# Fitting a nanobody to the edge of a cupin sheet

How does a protein grip an exposed β-strand? The strand's backbone needs hydrogen-bond partners in precise register, while the mixed greasy and polar side chains around it need compatible neighbours. This is the problem posed by our target, a pirin-like C-terminal cupin domain-containing protein from Burkholderia multivorans.

The target sequence: MPIVPLPGGGRIGVIAGACRGRTGPVTCVGAADIWDIALPLRASMPLPADAGDRAAIAVVDGRVRINGKLDVHPMHLVVFARAGHDASIDALAPSTLVFLRVRSARPARNGAWTSGAENLR

The starting nanobody: DVQLVESGGGLVQPGGSLRLSCAASGFTFSDYNMGWFRQAPGKEREFIGSILNDGSIMFYAVSEKGRFTISRDNSKNTLYLQMNSLRPEDTAVYYCAATTSYDPVTSFKYWGQGTLVTVSS

Predicted structure:
Amino acid sequence: MPIVPLPGGGRIGVIAGACRGRTGPVTCVGAADIWDIALPLRASMPLPADAGDRAAIAVVDGRVRINGKLDVHPMHLVVFARAGHDASIDALAPSTLVFLRVRSARPARNGAWTSGAENLR
Amino acid sequence: DVQLVESGGGLVQPGGSLRLSCAASGFTFSDYNMGWFRQAPGKEREFIGSILNDGSIMFYAVSEKGRFTISRDNSKNTLYLQMNSLRPEDTAVYYCAATTSYDPVTSFKYWGQGTLVTVSS
């Protein structure tokens, strides 16, 4: 499982899909990413999803604050109704997260893929 | 005076679907995060999930396994719970609740009277 370091501390383990050119060992149907994210206390990161993506976060251990206000404890699944670059994740304790993203088939100029693998819950 | 009134409960066969509604009055609905709970006979009240005041983020107890979807319509002051693939174990009184807190483990301040859902052959 490739490990990608985060600029503010912490790391991303790539389970499926890709992160910064590193590809995970698990193959998913469609354009899906599954990342194991470790954040130390006070680490911050943006939600790593573009507009139109379907995204969710499961908190395995620790505690995070989303968008500066929503506190999320272990054993909860957070589903973003509209993913975008404005969301932020702040660790209030050393935290382990599972991040799930299904990239939409953007009506991209090339039309190179479909969004048929939306299995986030 | 604050009121939350659930409706849409009833008798349904296993595998069926129901949509519950919660009509809110007496407060500014769009300022409140809303949640769904249930209580089966002889059991403790169980958190199902919640949705932020602006509808941007939903979160669910992991045990629900994706069968239930929470939504809201702030123009109608109404909270919804879509329940699919219902099982006899889903038989319970379902409650909506309201809070200004963004911590999902925090107590909800206002509660509805409940609507009964019975899943039986």
């Amino acid at each position: 499982m490739p490990i990608v370091p985060l600029p503010g501390g912490g790391r991303i383990g790539v389970i499926a899909g890709a992160c910064r050119g590193r590809t995970g060992p698990v193959t998913c149907v469609g354009a899906a990413d599954i990342w194991d994210i470790a954040l130390p206390l006070r680490a911050s990161m943006p939600l790593p999803a573009d507009a139109g993506d379907r995204a969710a976060i499961a908190v395995v251990d620790g505690r995070v604050r989303i968008n500066g206000k929503l506190d999320v404890h272990p054993m909860h699944l957070v589903v973003f109704a509209r993913a975008g670059h404005d969301a932020s994740i702040d660790a209030l304790a050393p935290s382990t997260l599972v991040f799930l993203r299904v990239r939409s088939a953007r009506p991209a100029r090339n039309g190179a893929w479909t969004s048929g693998a939306e299995n986030l819950r | 005076d604050v009121q939350l009134v659930e409706s849409g409960g009833g008798l349904v066969q296993p595998g069926g679907s129901l949509r519950l509604s919660c009509a809110a009055s007496g407060f500014t609905f769009s300022d409140y995060n809303m949640g769904w709970f249930r209580q089966a006979p002889g059991k403790e009240r169980e958190f199902i999930g919640s949705i932020l005041n602006d509808g941007s983020i939903m979160f669910y107890a992991v045990s629900e396994k994706g069968r239930f979807t929470i939504s809201r319509d702030n123009s109608k002051n109404t909270l919804y719970l879509q329940m699919n693939s219902l099982r006899p174990e889903d038989t319970a009184v379902y409650y909506c609740a309201a809070t200004t807190s963004y911590d999902p483990v925090t107590s909800f301040k206002y509660w509805g009277q409940g609507t009964l859902v019975t899943v039986s052959s």

Every structure and binding verdict here is predicted from a modelled interface, not measured. Numbering is sequential along each chain, without an antibody scheme, and residues belong to the binder unless assigned to the target.

In the starting design, our first baseline, S56, M58 and Y60 pair backbone to backbone with target A81, V79 and L77. Each design is made from the current baseline, which only an improvement replaces.

## L52T+S56I+F59W

In CDR2, L52 has no steady partner, S56 bonds to target A81, and F59 rests against target H76 and V78. What does L52T+S56I+F59W do to binding?

Predicted binding falls sharply, and no reliable pose emerges. Extra bulk may disturb the strand pairing, though no single mutation can be blamed.

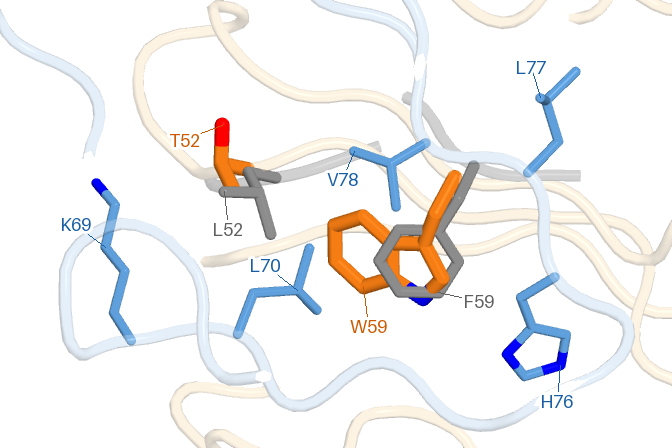
F59W and L52T near target L70, H76 and V78, with old side chains gray, new ones orange and target residues blue. Here and below, any dashes link polar atoms that lie close in one sampled model; the discussion ignores those that don't recur across predictions.

## L52Y+D103Y+P104Q

L52 and CDR3's D103 lack lasting contacts, while P104 grazes target D71. Does L52Y+D103Y+P104Q outperform the baseline?

No, it is predicted to do far worse. With no trustworthy pose, the cause stays open.

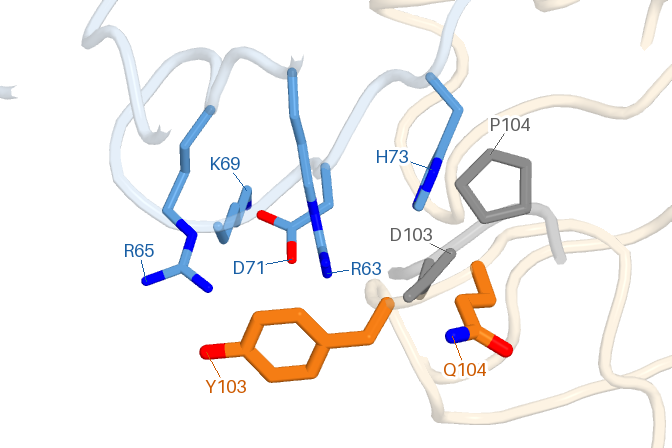
D103Y and P104Q, laid onto the earlier pose near target R63, D71 and H73.

## P104S

Now only the proline brushing target D71 changes. Does P104S damage binding?

It does; modelled binding suffers badly. Serine finds no steady partner. Losing so faint a contact explains little, so proline's ring may be holding this version of CDR3 in shape.

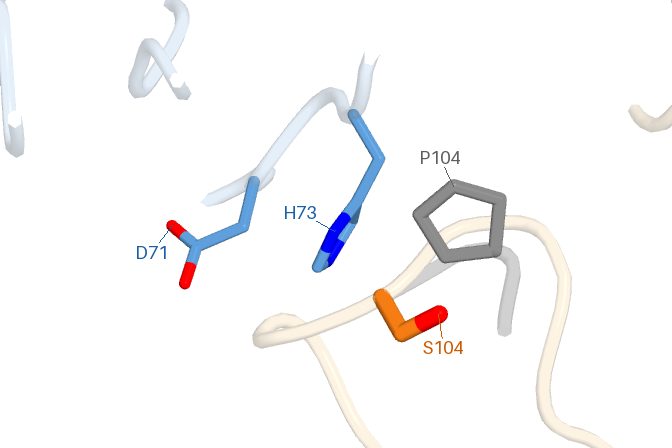
P104S beside target D71 and H73.

## N33H+Y102D+S107L

Y102 lies against target K69, while N33 in CDR1 and S107 in CDR3 are unengaged. Does N33H+Y102D+S107L hold the target more firmly?

No, about as firmly, by prediction. D102 still meets target K69, H33 and L107 stay unengaged, and F47 and P104 gain contacts with target H76 and L70. The aromatic ring at 102 seems dispensable.

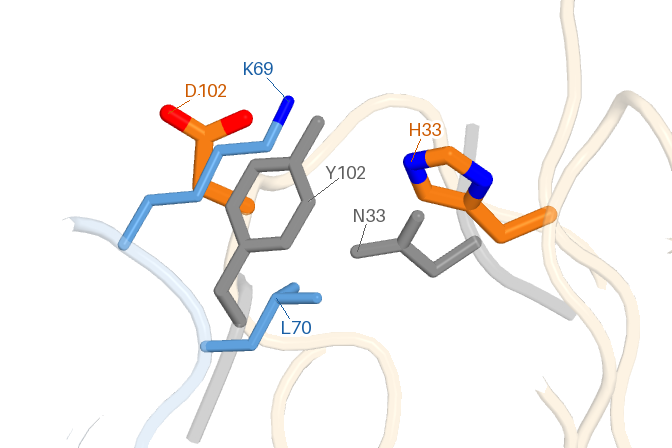
Y102D and N33H with target K69 and L70.

## L52M+I57L+D103E

CDR2's I57 leans on target F80, while L52 and D103 have no regular partners. How does L52M+I57L+D103E affect binding?

Computed binding is greatly reduced, with no dependable pose to explain why. Chemically conservative mutations need not be structurally mild.

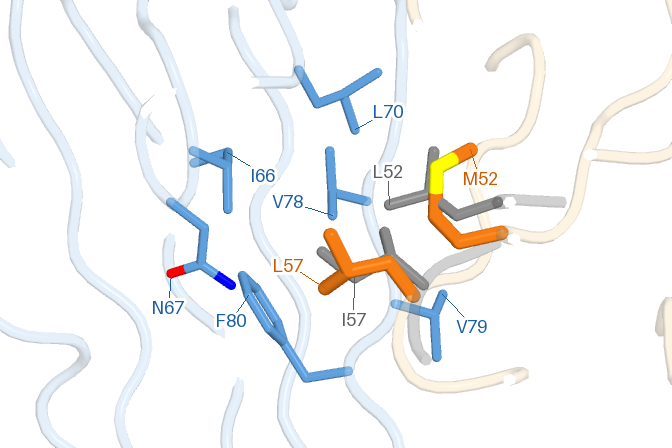
I57L and L52M near target L70, V78 and F80.

## F59L+Y102P+D103G

F59 contacts target H76 and V78, Y102 contacts target K69, and D103 is free. Does F59L+Y102P+D103G beat the baseline?

Yes, it is predicted to bind better, and it becomes the baseline. L59 nestles against target V72 and H76, and framework F47 also reaches that histidine. P102 and G103 only skim the target around K69. Leucine may fit this hydrophobic patch better than a rigid ring, but the three mutations share the result.

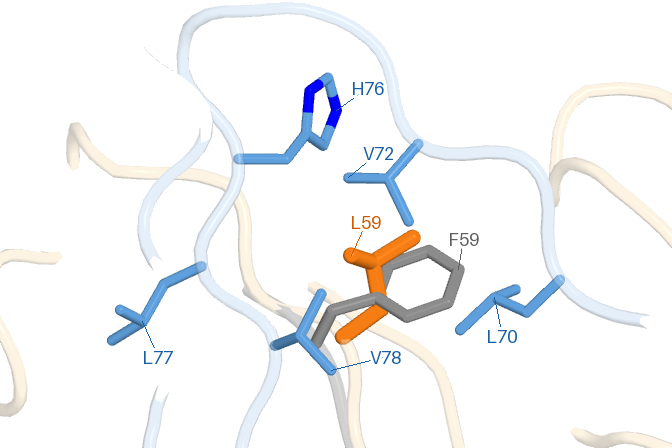
F59L among target V72, H76 and V78.

## L59F+G103D+P104I

L59 touches target V72 and H76, G103 skims target K69 through D71, and P104 now rests on target D71. Does L59F+G103D+P104I harm binding?

It does, severely, in the prediction, and no convincing pose remains. Restoring the aromatic ring and removing the proline are both plausible causes.

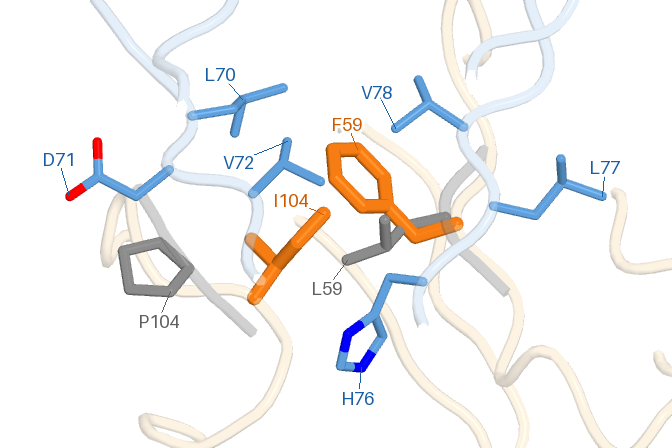
L59F and P104I near target D71, V72 and H76.

## G103D

G103 makes only glancing contact with target K69, L70 and D71. Does G103D alone tighten the grip?

No, the computed grip is about the same, so the baseline stays. D103 gains a salt bridge to target R63 and a hydrogen bond to target H73, while P102 bonds to the backbone of target D71. The cost of stripping water from charges may offset these gains. Suspicion for the previous design shifts toward L59F and P104I.

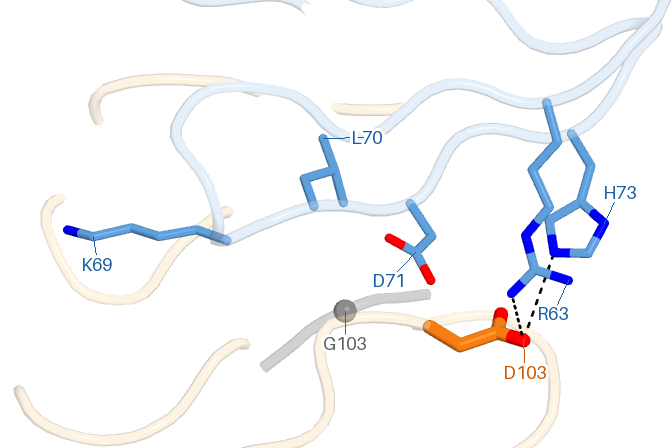
G103D with target R63, D71 and H73.

## L59Y

L59 sits against target V72 and H76. What follows from L59Y?

Predicted binding is reduced. Yet tyrosine adds contacts with target L70 and V78, plus a hydrogen bond to the backbone of target H73. A larger side chain can touch more while, presumably, fitting less comfortably.

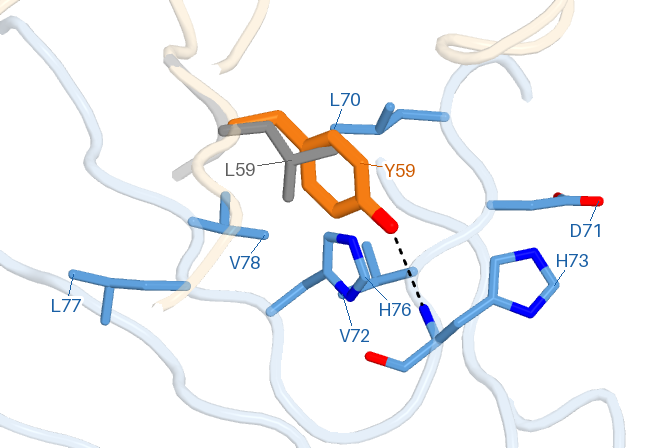
L59Y among target L70, V72, H73, H76 and V78.

## P102N+G103D+P104S

P102 and G103 brush the target around K69, and P104 rests on target D71. Does P102N+G103D+P104S outperform the baseline?

It does in the model, and all three mutations carry forward. N102 hydrogen-bonds to the backbone of target K69 and pairs its own backbone with target D71, while D103 and S104 touch only lightly. P104S was costly in the starting loop, so its effect seems to depend on its surroundings.

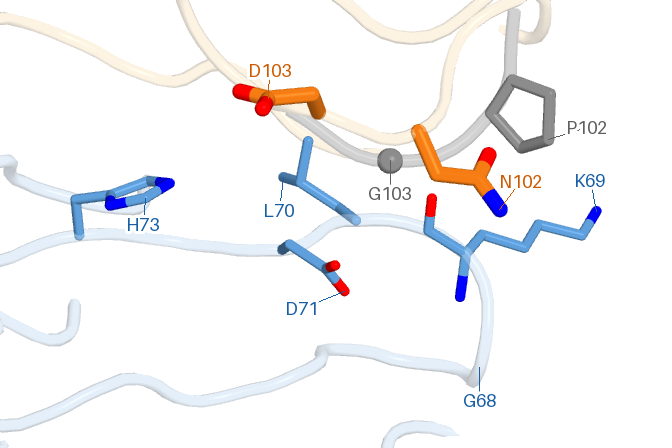
P102N and G103D beside target K69, D71 and H73.

## M58F+L59Y+D103Y

M58 pairs with target V79, L59 contacts target V72, H76 and V78, and D103 grazes target D71 and H73. Does M58F+L59Y+D103Y damage binding?

It does; predicted binding suffers. F58 keeps the backbone bond and adds target A81, Y59 spreads as before, and Y103 meets target R65. L59Y, unfavourable alone, probably contributes.

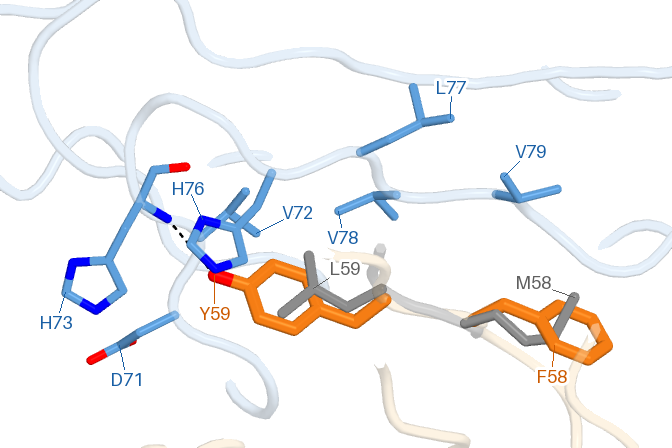
L59Y and M58F near target V72, H76 and V79.

## I57L

I57 rests on target F80, and I57L merely moves a side-chain branch. Is the target held more firmly?

No, less firmly, according to the model. The pose shifts: L57 meets target L6 and W35, L59 loses target V72 and V78, and F47 loses target H76. Isoleucine's β-branching, which favours strands, may help keep CDR2 seated.

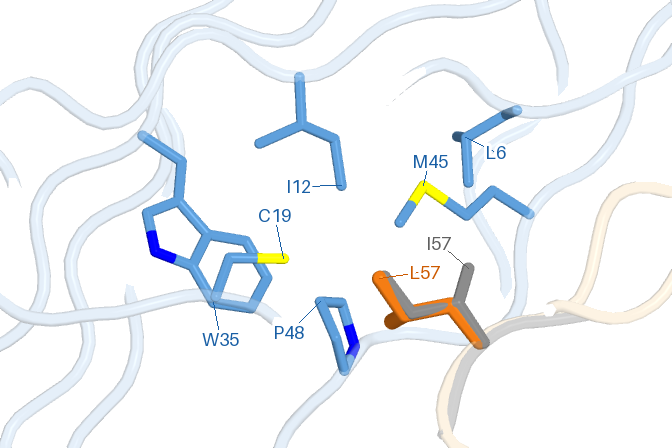
I57L near target L6 and W35, with the old binder laid onto the new pose.

## F108Q

F108, in CDR3, makes no lasting contact with the target. What is the consequence of F108Q?

Predicted binding is enhanced, and the mutation joins the baseline. Q108 has no steady partner either, so its contacts cannot explain the gain. An indirect effect on the loop is possible, since S104 is much more engaged in this model.

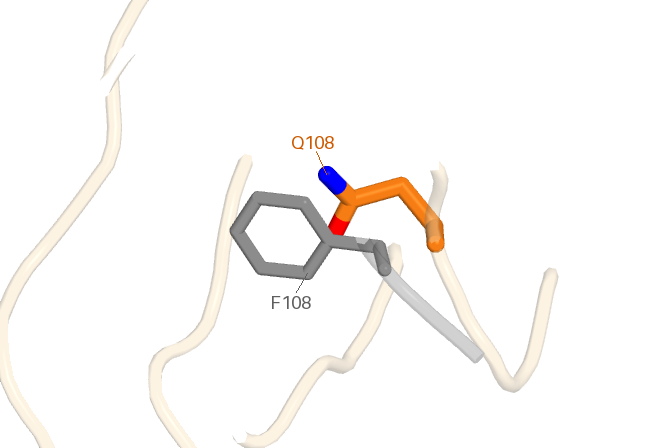
F108Q, with no target residue near enough to draw.

## N102G

N102 pairs with target D71 through its backbone. Does N102G improve on the baseline?

No, it is predicted to underperform, although the backbone bond survives. Glycine's flexibility may make the loop costlier to order.

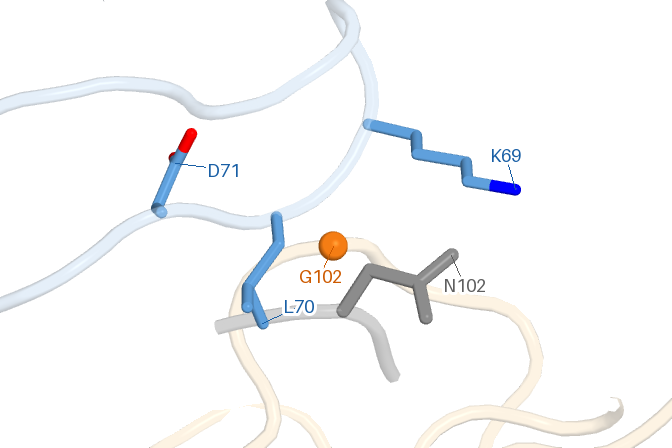
N102G beside target K69, L70 and D71.

## L59F+S104I+V105Q

L59 now contacts target L70, V72 and V78. S104 hydrogen-bonds to target D71, H73 and H76, and V105 lies on target H73. Does L59F+S104I+V105Q hurt binding?

It does; computed binding drops steeply. F59 keeps its partners and Q105 bonds to target H76, but I104 retains none of serine's contacts. That lost network is a likely contributor.

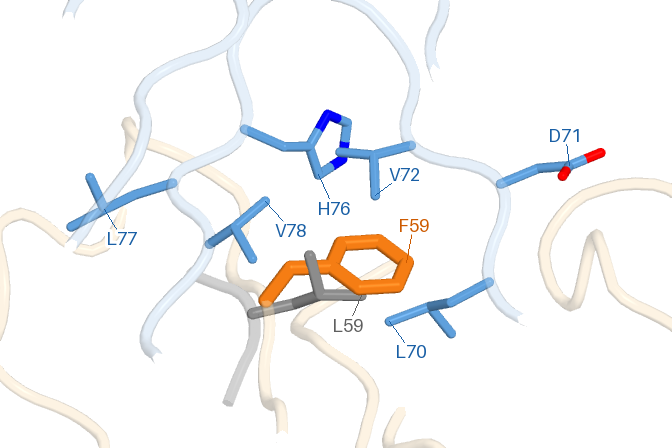
L59F among target L70, V72, H76 and V78.

## I57E+S104R+V105S

I57 touches target L70 and F80, S104 bonds to target D71, H73 and H76, and V105 covers target H73. Does I57E+S104R+V105S give a firmer hold?

No, the expected hold is far weaker. E57 bonds to target N67 but puts a charge against target F80. R104 keeps only target H76, S105 disengages, and N102 loses its backbone bond. Both misplaced charge and a loosened CDR3 could matter.

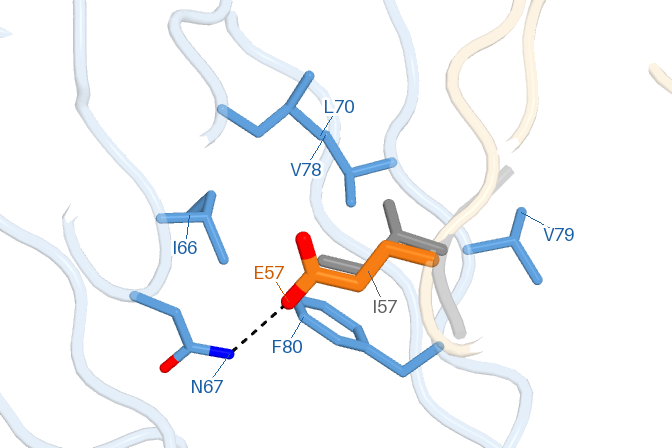
I57E near target N67, L70 and F80.

## L59F+N102D+V105Q

L59 meets target L70, V72 and V78, N102 pairs with target D71, and V105 touches target H73. What does L59F+N102D+V105Q do?

It greatly reduces predicted binding, even with S104 retained. F59 loses target V72, I57 loses target L70, and Q105 moves to target H76. D102 keeps its backbone bond and touches target K69. The ring may unsettle CDR2, but these mutations cannot be separated.

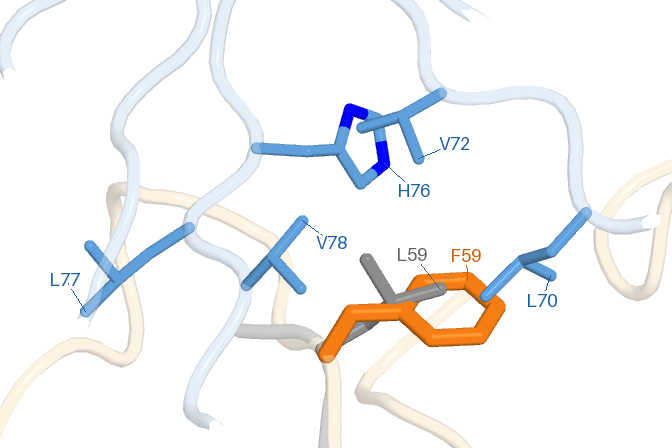
L59F with target L70, V72 and V78.

## L52F+N53S+S104R

L52 rests on target L70, N53 grazes target K69, and S104 bonds to target D71, H73 and H76. Does L52F+N53S+S104R surpass the baseline?

No, it is predicted to fall far short. The nanobody adopts a different pose, with F52 on target V4 and I12 and neither S53 nor R104 engaged. The larger side chains may not fit the original arrangement.

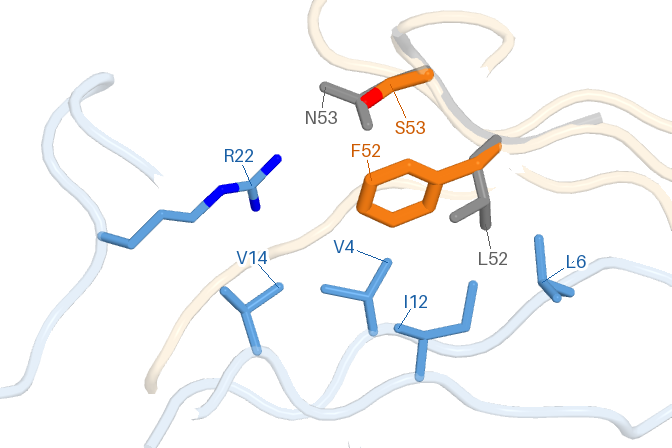
L52F and N53S near target V4, L6 and I12, with the old binder laid onto the new pose.

## What this target wants

The best design carries F59L+Y102N+P104S+F108Q, with D103 restored. Its interface is confidently modelled, and it is predicted to bind far better than the start.

Its sequence: DVQLVESGGGLVQPGGSLRLSCAASGFTFSDYNMGWFRQAPGKEREFIGSILNDGSIMLYAVSEKGRFTISRDNSKNTLYLQMNSLRPEDTAVYYCAATTSNDSVTSQKYWGQGTLVTVSS

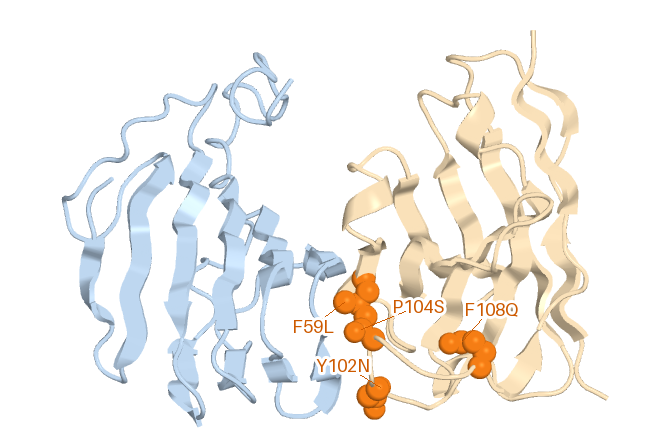
The final complex, with the target pale blue, the binder pale orange and side chains that differ from the start as orange spheres.

The predictions favor a binder that extends the target's sheet, with the backbones of S56, M58, Y60 and V62 bonded to target A81, V79, L77 and M75. Alongside, they favor aliphatic side chains: L52 on target L70, β-branched I57 on target L70 and F80, and L59 on target L70, V72 and V78. Framework F47 covers target H76.

In CDR3, they favor compact polar residues. N102 and S104 pair with the backbone of target D71, and S104 also bonds to target H73 and H76, with V105 lying on target H73. D103 bridges to target R63, though it sits near the like charge of target D71 and brings no clear gain alone. Glutamine is preferred to phenylalanine at 108, for reasons its contacts leave unclear.

The predictions argue against tyrosine at 59, leucine at 57 and glycine at 102, each tested alone. From combined mutations only, they also discourage other aromatic rings at 59 and bulky residues at 104.